# Interface edits to an antibody Fv against a DUF4440 domain-containing protein

The target is a DUF4440 domain-containing protein from a Blastocatellia bacterium.

Target sequence: MKSIFAAAALITVLSLCNLTDKLKPSANSNDRQTTTAEKENSEADREAVKNELMKLEKELTDASFAGDISVLARSIADDYVGTGADGSTQTKNQLLASTKPDKVTKSWTITDAQLVSLSKDSAVLTYVQTQLLRNGRTFRARITDTFVKRDGHWLIQAEQQTIMK

Starting Fv, with VH and VL each numbered sequentially: VH: EVQLLESGGGLVQPGGSLRLSCAASGFTINDYYMMWVRQAPGKGLEWVSGISQFGDGTVYADSVKGRFTISRDNSKNTLYLQMNSLRAEDTAVYYCAYDKYDPETGYTDAIWGQGTMVTVSS VL: DIQMTQSPSTLSASVGDRVTITCRASQSIYDSLAWYQQKPGKAPKLLIYKASKLQSGVPSRFSGSGSGTEFTLTISSLQPDDFATYYCQQLLYSFTFGQGTKVEIK

Here is the predicted structure of the unmutated complex.
């Protein structure tokens, strides 16, 4: 069994995920004028959100390897869908049910993090996760997370993993 | 053609040191876990040490831990084994190998070099 | 280090015999076990990976079974090409080999 993130390693029942793009932005207009101070604040706000989401990712990754279901449950959206490298899909309940302490991963790191998009209530973050196993083998995956902000809290709504060579 | 060629073996007295090299050709070692495996004359295979593609994941067999150091130089496409405090029981042919591993399927296969002989004797 | 113990150390058999080699791990390795065949002067050849999966090009008379701490390599009908030394190897915590089983002609 391999695990890049708890979602990918699971012996869950496969189901087809109909990823309908129902997230239509309200089409309107953010037509406000941007001043120089407003533009600099917007860049600082974007960097602050990126840092916040990366901290959340690191916390969730630690909890996943520790088997700490309570941390996962409060930061993953109820409508979550995970897609493993093999094309399988996973719901929040399936993710939580399959989360167990990992005994073979020695350490992990995250590199090449990019905030791909940011809106008021959504964000897309991509990064490379590298896992070092106890036998010295190393795995890398490109991970893309979709976040939604609900009641002032960022939650993971979707995650896709692609195994890297 | 893919090749691994070990060198640096020879005769050494107990307590001595040797550094083995393994030069790869026909491929780059950059993306591969690399290892050393030894086989004493007439005996079985013994895994000695392994190293991740980035050099940060090193592992050693208990029999050599603290005395041997595995390293790699990806710019020179070469794997190394520094052997210190050598003992008679370290006498063996030392093989370099890279790990063909597929995490999707759990497939694994070691691809071996030709070996270099190390003899530890007074 | 995890210990890998094979039995028997040497086995005498005739062509056509069913041959069974066992391998015990000192702690659970789940299914992270490979079987190799080695002939004198040759590099080891992979037979079985992930405890039971047959490597491409390996005859179907070879099979592997087991999980956890107990594993078996079976040759259903021994052929002349099968006289060799066989090794199990754990790949979960490190890459430890068993001590080998030599299969000899009776």

All structures and outcomes described here come from computational prediction of the interface, and none is measured.

## VH S52→E / VH D99→N

The mutant VH S52→E / VH D99→N is far less likely to bind than the starting Fv, by the model. VH D99 originally forms a salt bridge with target R137, while VH S52 grazes target G136 and T138. The mutant cannot be placed reliably. Losing the charge that pairs with arginine is a plausible cause, but the larger glutamate may also crowd the target strand. The starting Fv remains the template, the best design so far and the basis for further edits.

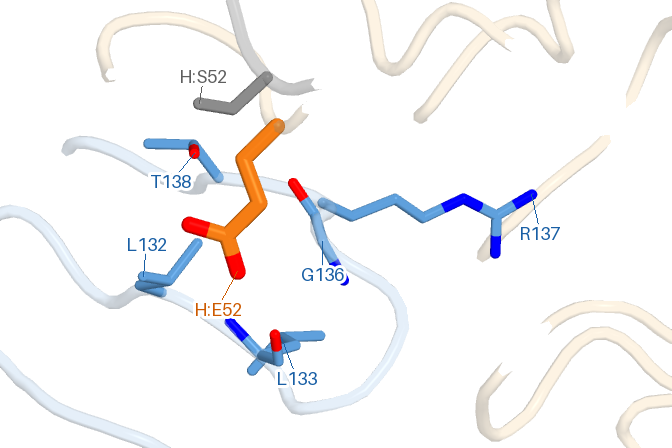
VH S52→E is overlaid on the template pose near target G136, R137 and T138, with the old side chain gray, the new one orange and target residues blue. The close-ups each come from a single predicted structure, whose polar contacts are dashed; the text goes by what most predictions agree on, which may be fewer bonds.

## VH P103→V / VL L92→F

Predicted affinity decreases sharply with VH P103→V / VL L92→F. In the template, VH P103 rests against target F139 and VL L92 against target V104. Both replacements are hydrophobic, yet no dependable complex emerges, which suggests a problem of size or loop shape. Neither edit is kept.

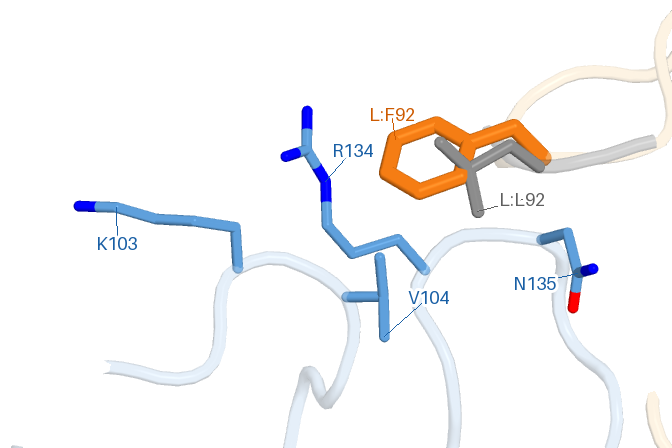
VL L92→F is overlaid on the template pose beside target V104 and N135.

## VH Y33→M / VH F54→I

With VH Y33→M / VH F54→I, predicted binding is improved. VH M33 still lies against target G136 and R137 but lacks the tyrosine's hydrogen bond to the target N135 backbone. VH I54 gives up the phenylalanine's contacts with target T138 and R140. These losses do not explain the gain, which may come from a shift in pose that brings VH E104 against target I163. This mutant becomes the template.

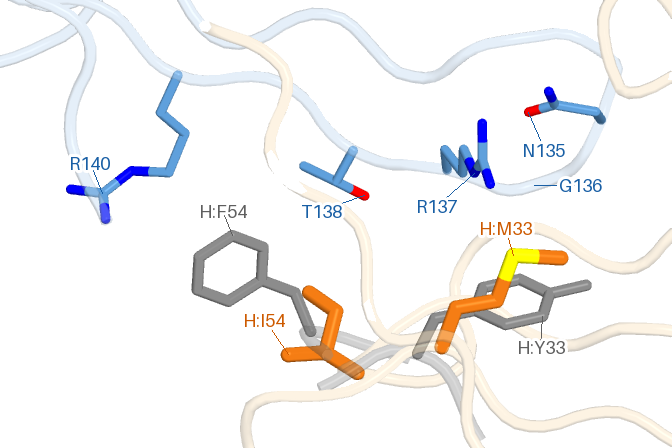
VH Y33→M / VH F54→I is shown with target N135 through T138 and R140.

## VH P103→F

The single edit VH P103→F increases predicted affinity. Proline at this CDR-H3 position meets only target F139, whereas phenylalanine also reaches target L133 and T138. The broad aromatic ring probably covers more of the nonpolar surface on these strands. The edit joins the template.

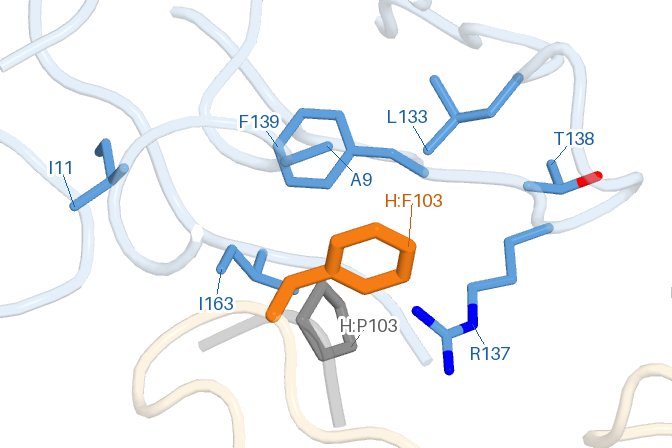
VH P103→F is shown with target L133, T138 and F139.

## VH F103→P / VH E104→I

Predicted binding is essentially unchanged by VH F103→P / VH E104→I. The restored proline keeps only the contact with target F139. VH I104 touches target A85 and I163, as glutamate does, and adds target D86, while a shifted pose brings VH Y101 onto target F139. These gains may offset the missing ring. The template retains VH F103 and E104.

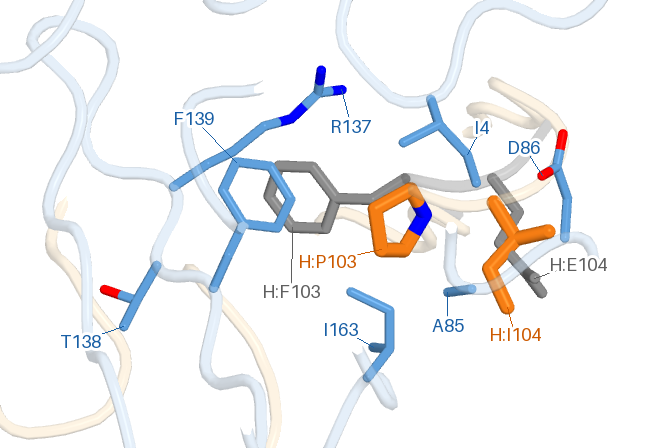
VH F103→P / VH E104→I appears with target A85, D86, F139 and I163.

## VH Y101→G / VL Y93→V

VH Y101→G / VL Y93→V greatly reduces predicted binding and is discarded. In the template, VH Y101 leans on target R137. VL Y93 contacts target K103, V104 and R134, and its backbone hydrogen-bonds to that of target N135. The smaller residues probably cannot replace these aromatic surfaces, but the mutant has no reliable pose and the two effects cannot be separated.

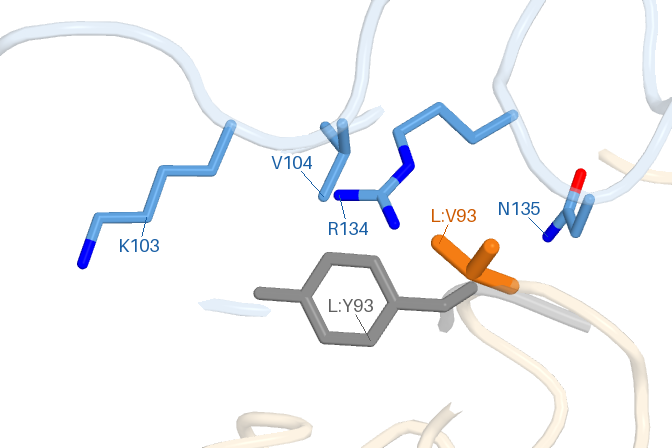
VL Y93→V is overlaid on the template pose near target K103, V104, R134 and N135.

## VL Y30→S / VL L92→F

The model finds VL Y30→S / VL L92→F less likely to bind. VL Y30 sits against target V13, whereas serine only brushes target M1 in a shifted pose. VL F92 keeps the contact with target V104 and adds target I4, but loses its backbone hydrogen bond to target N135. Both mutants carrying VL F92 fare poorly, so the ring may be too bulky, although neither isolates it. The template stands.

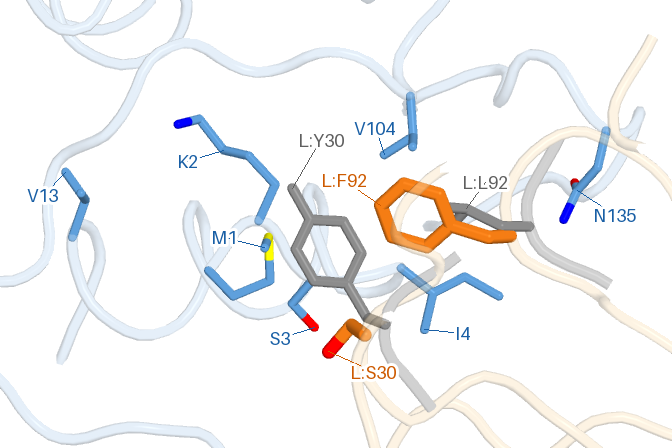
VL Y30→S / VL L92→F is shown with target M1, I4, V13, V104 and N135.

## VH M33→Q / VH Y101→F

Predicted affinity decreases for VH M33→Q / VH Y101→F. VH Q33 recovers a hydrogen bond to the target N135 backbone but loses contact with target R137, which VH F101 still touches. The pose shifts, and VH V59 meets target G136. The recovered bond may be worth less than the methionine's packing or the tyrosine's hydroxyl. Both edits are dropped.

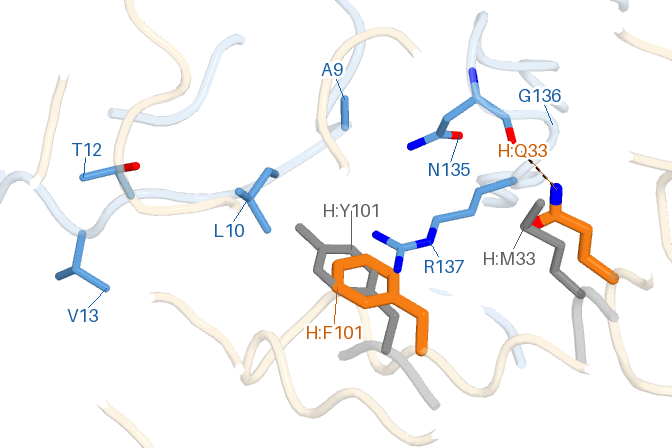
VH M33→Q / VH Y101→F appears beside target N135, G136 and R137.

## VH G106→A / VL Y93→H

With VH G106→A / VL Y93→H, predicted binding is reduced. Neither residue at VH 106 makes lasting contact with the target. VL H93 keeps its interactions with target R134 and N135 and hydrogen-bonds to the target K103 backbone, but no longer covers target V104. Neighbouring VL L92 also loses its backbone hydrogen bond to target N135, suggesting a less snug CDR-L3. The template is kept.

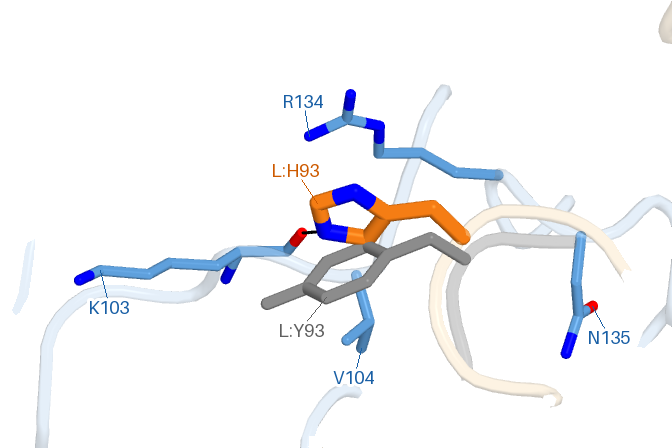
VL Y93→H is shown with target K103, V104, R134 and N135.

## VH E104→S / VL L91→I

VH E104→S / VL L91→I leaves predicted affinity about level. VH S104 loses target A85 and only skims target I163, while VH V59 gains contact with target G136 and VH F103 with target R137. VL I91 preserves the hydrogen bond to target N135, consistent with that bond being made by the binder's backbone. The edits are not carried forward.

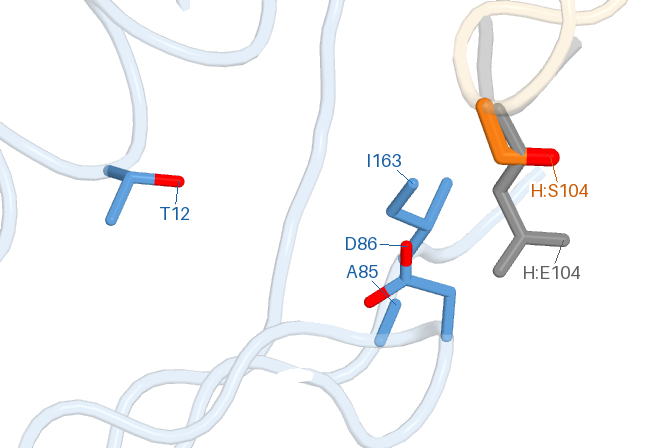
VH E104→S appears with target A85, D86 and I163.

## VH E104→M / VL L92→G

A large decrease in predicted affinity follows VH E104→M / VL L92→G. VH M104 keeps target A85 and trades target I163 for F5 and D86. VL G92 loses both the packing against target V104 and the backbone hydrogen bond to target N135. Glycine may leave CDR-L3 too flexible to hold that bond, though the methionine could also contribute. The template stays as it is.

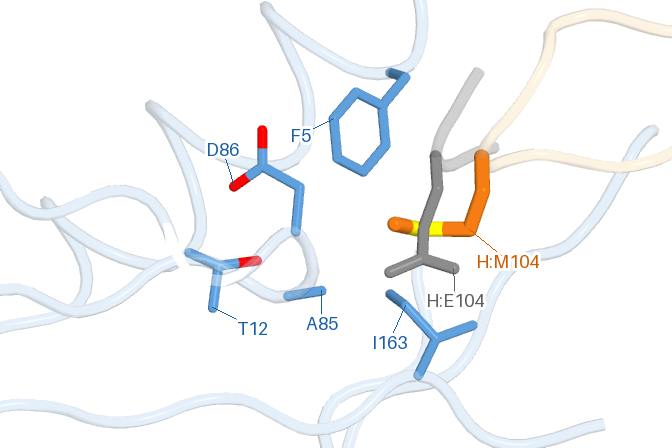
VH E104→M is shown with target F5, A85, D86 and I163.

## VH Y101→D

VH Y101→D alone makes the Fv much less likely to bind, by the model, and is rejected. The tyrosine lies against target R137, and the mutant yields no trustworthy complex. Although aspartate could in principle pair with arginine, this position appears to need a broad packing surface more than a negative charge.

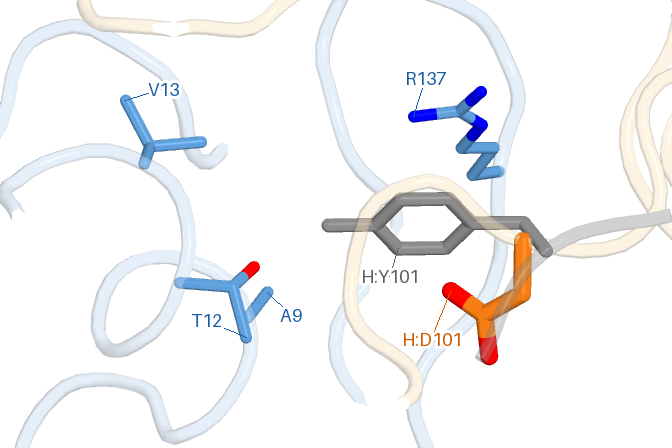
VH Y101→D is overlaid on the template pose near target T12, V13 and R137.

## VH M33→T / VL K50→Y

Predicted binding is strongly reduced for VH M33→T / VL K50→Y. In the template, VH M33 covers target G136 and R137, while VL K50 has only a glancing contact with target T12. The mutant's placement is uncertain. Short, branched threonine may lack methionine's reach, but an effect of the added tyrosine cannot be excluded. Neither edit is retained.

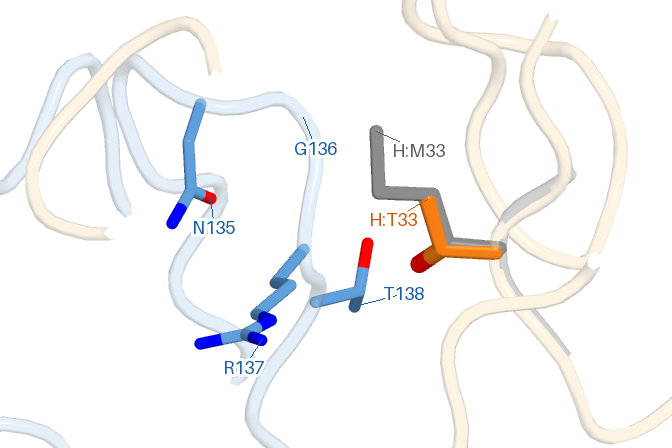
VH M33→T is overlaid on the template pose beside target N135 through T138.

## VL L91→Q / VL L92→I

Predicted affinity increases with VL L91→Q / VL L92→I. The backbone of VL Q91 hydrogen-bonds to target R137 as well as to the existing partner, target N135. VL I92 preserves leucine's contact with target V104 and its backbone bond to target N135. The pair may settle CDR-L3 so that its main chain faces the arginine more favorably. Both edits enter the template.

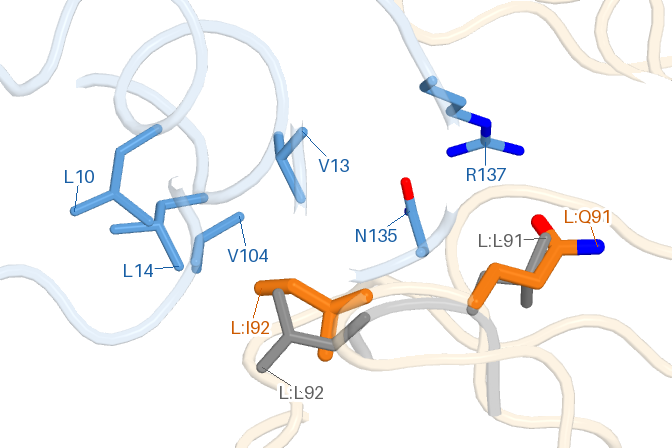
VL L91→Q / VL L92→I is shown with target V104, N135 and R137.

## VH F103→V / VH D109→E

The mutant VH F103→V / VH D109→E is less likely to bind, by the model, and is set aside. VH V103 keeps target F139 and reaches target I163, but loses target L133 and T138. Neither acid at VH 109 consistently touches the target. The shifted pose adds a hydrogen bond from VH T108 to target R137, which apparently does not make up for the lost ring.

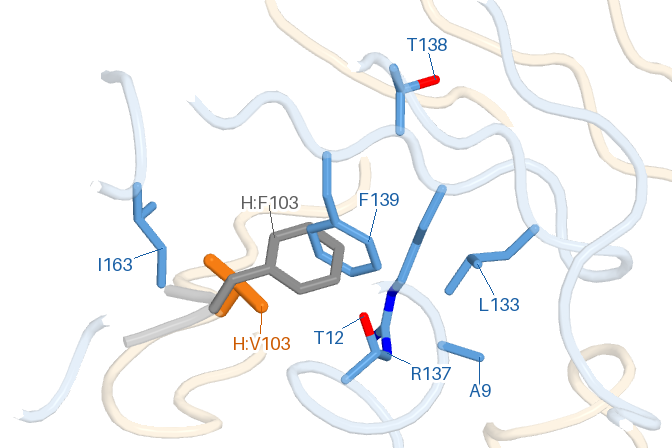
VH F103→V appears with target L133, T138, F139 and I163.

## VH Y101→I / VH G106→L

With VH Y101→I / VH G106→L, predicted affinity decreases steeply. VH I101 keeps target R137 and adds target F139, and VH L106 reaches target I11, where glycine has no stable partner. However, the pose moves, separating VH F103 from target L133 and T138 and VH E104 from target I163. The new hydrophobic contacts seem to displace more useful ones, and the template is retained.

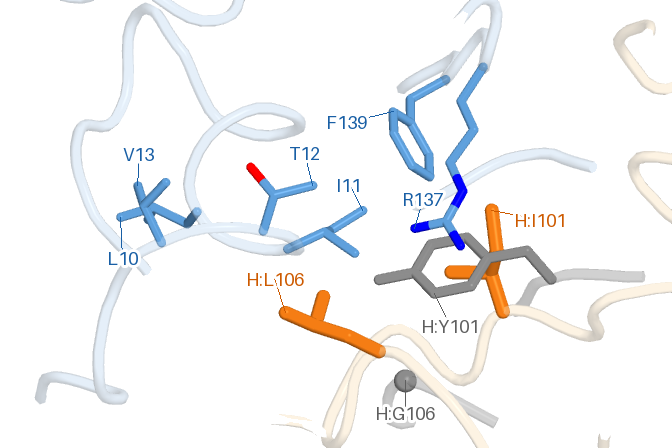
VH Y101→I / VH G106→L is shown with target I11, R137 and F139.

## VH Y33→M / VH F54→I / VH P103→F / VL L91→Q / VL L92→I

The best design overall carries these five edits. Its predicted binding is greatly improved over the starting Fv, and its interface is modelled with confidence.

Final sequence: VH: EVQLLESGGGLVQPGGSLRLSCAASGFTINDYMMMWVRQAPGKGLEWVSGISQIGDGTVYADSVKGRFTISRDNSKNTLYLQMNSLRAEDTAVYYCAYDKYDFETGYTDAIWGQGTMVTVSS VL: DIQMTQSPSTLSASVGDRVTITCRASQSIYDSLAWYQQKPGKAPKLLIYKASKLQSGVPSRFSGSGSGTEFTLTISSLQPDDFATYYCQQQIYSFTFGQGTKVEIK

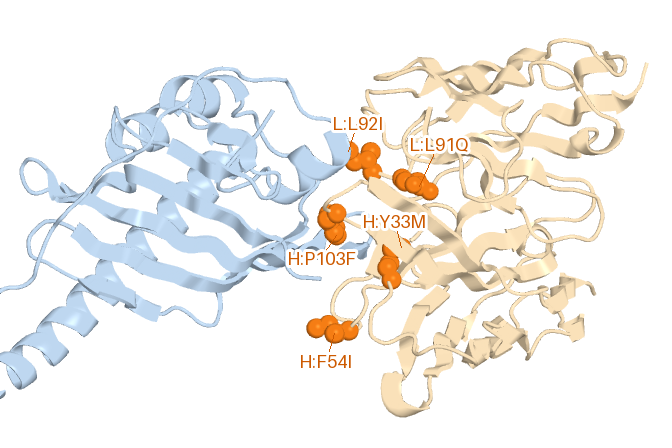
The whole final complex shows the target in pale blue and the binder in pale orange, with side chains that differ from the start as orange spheres.

The predictions favor a binder that surrounds target N135 and R137 and covers the neighbouring nonpolar strand surface. The backbone of VL 91 to 93 hydrogen-bonds to target N135, supported by glutamine at VL 91, a medium aliphatic residue at VL 92 against target V104, and tyrosine at VL 93 against target K103. Target R137 pairs with the acid VH D99 and is flanked by the rings of VH Y101 and VL F95. Methionine suits VH 33 beside target G136, although it is never tested alone. The clearest single gain is the aromatic ring at VH 103, spanning target L133, T138 and F139, while VH 104 appears more tolerant.

The predictions disfavor aspartate at VH 101. On the weaker evidence of paired edits, they also disfavor neutralizing VH D99, otherwise replacing VH Y101 or VL Y93, and placing polar residues at VH 33, valine at VH 103, or glycine or phenylalanine at VL 92. Added peripheral contacts are not expected to help when they disturb this core.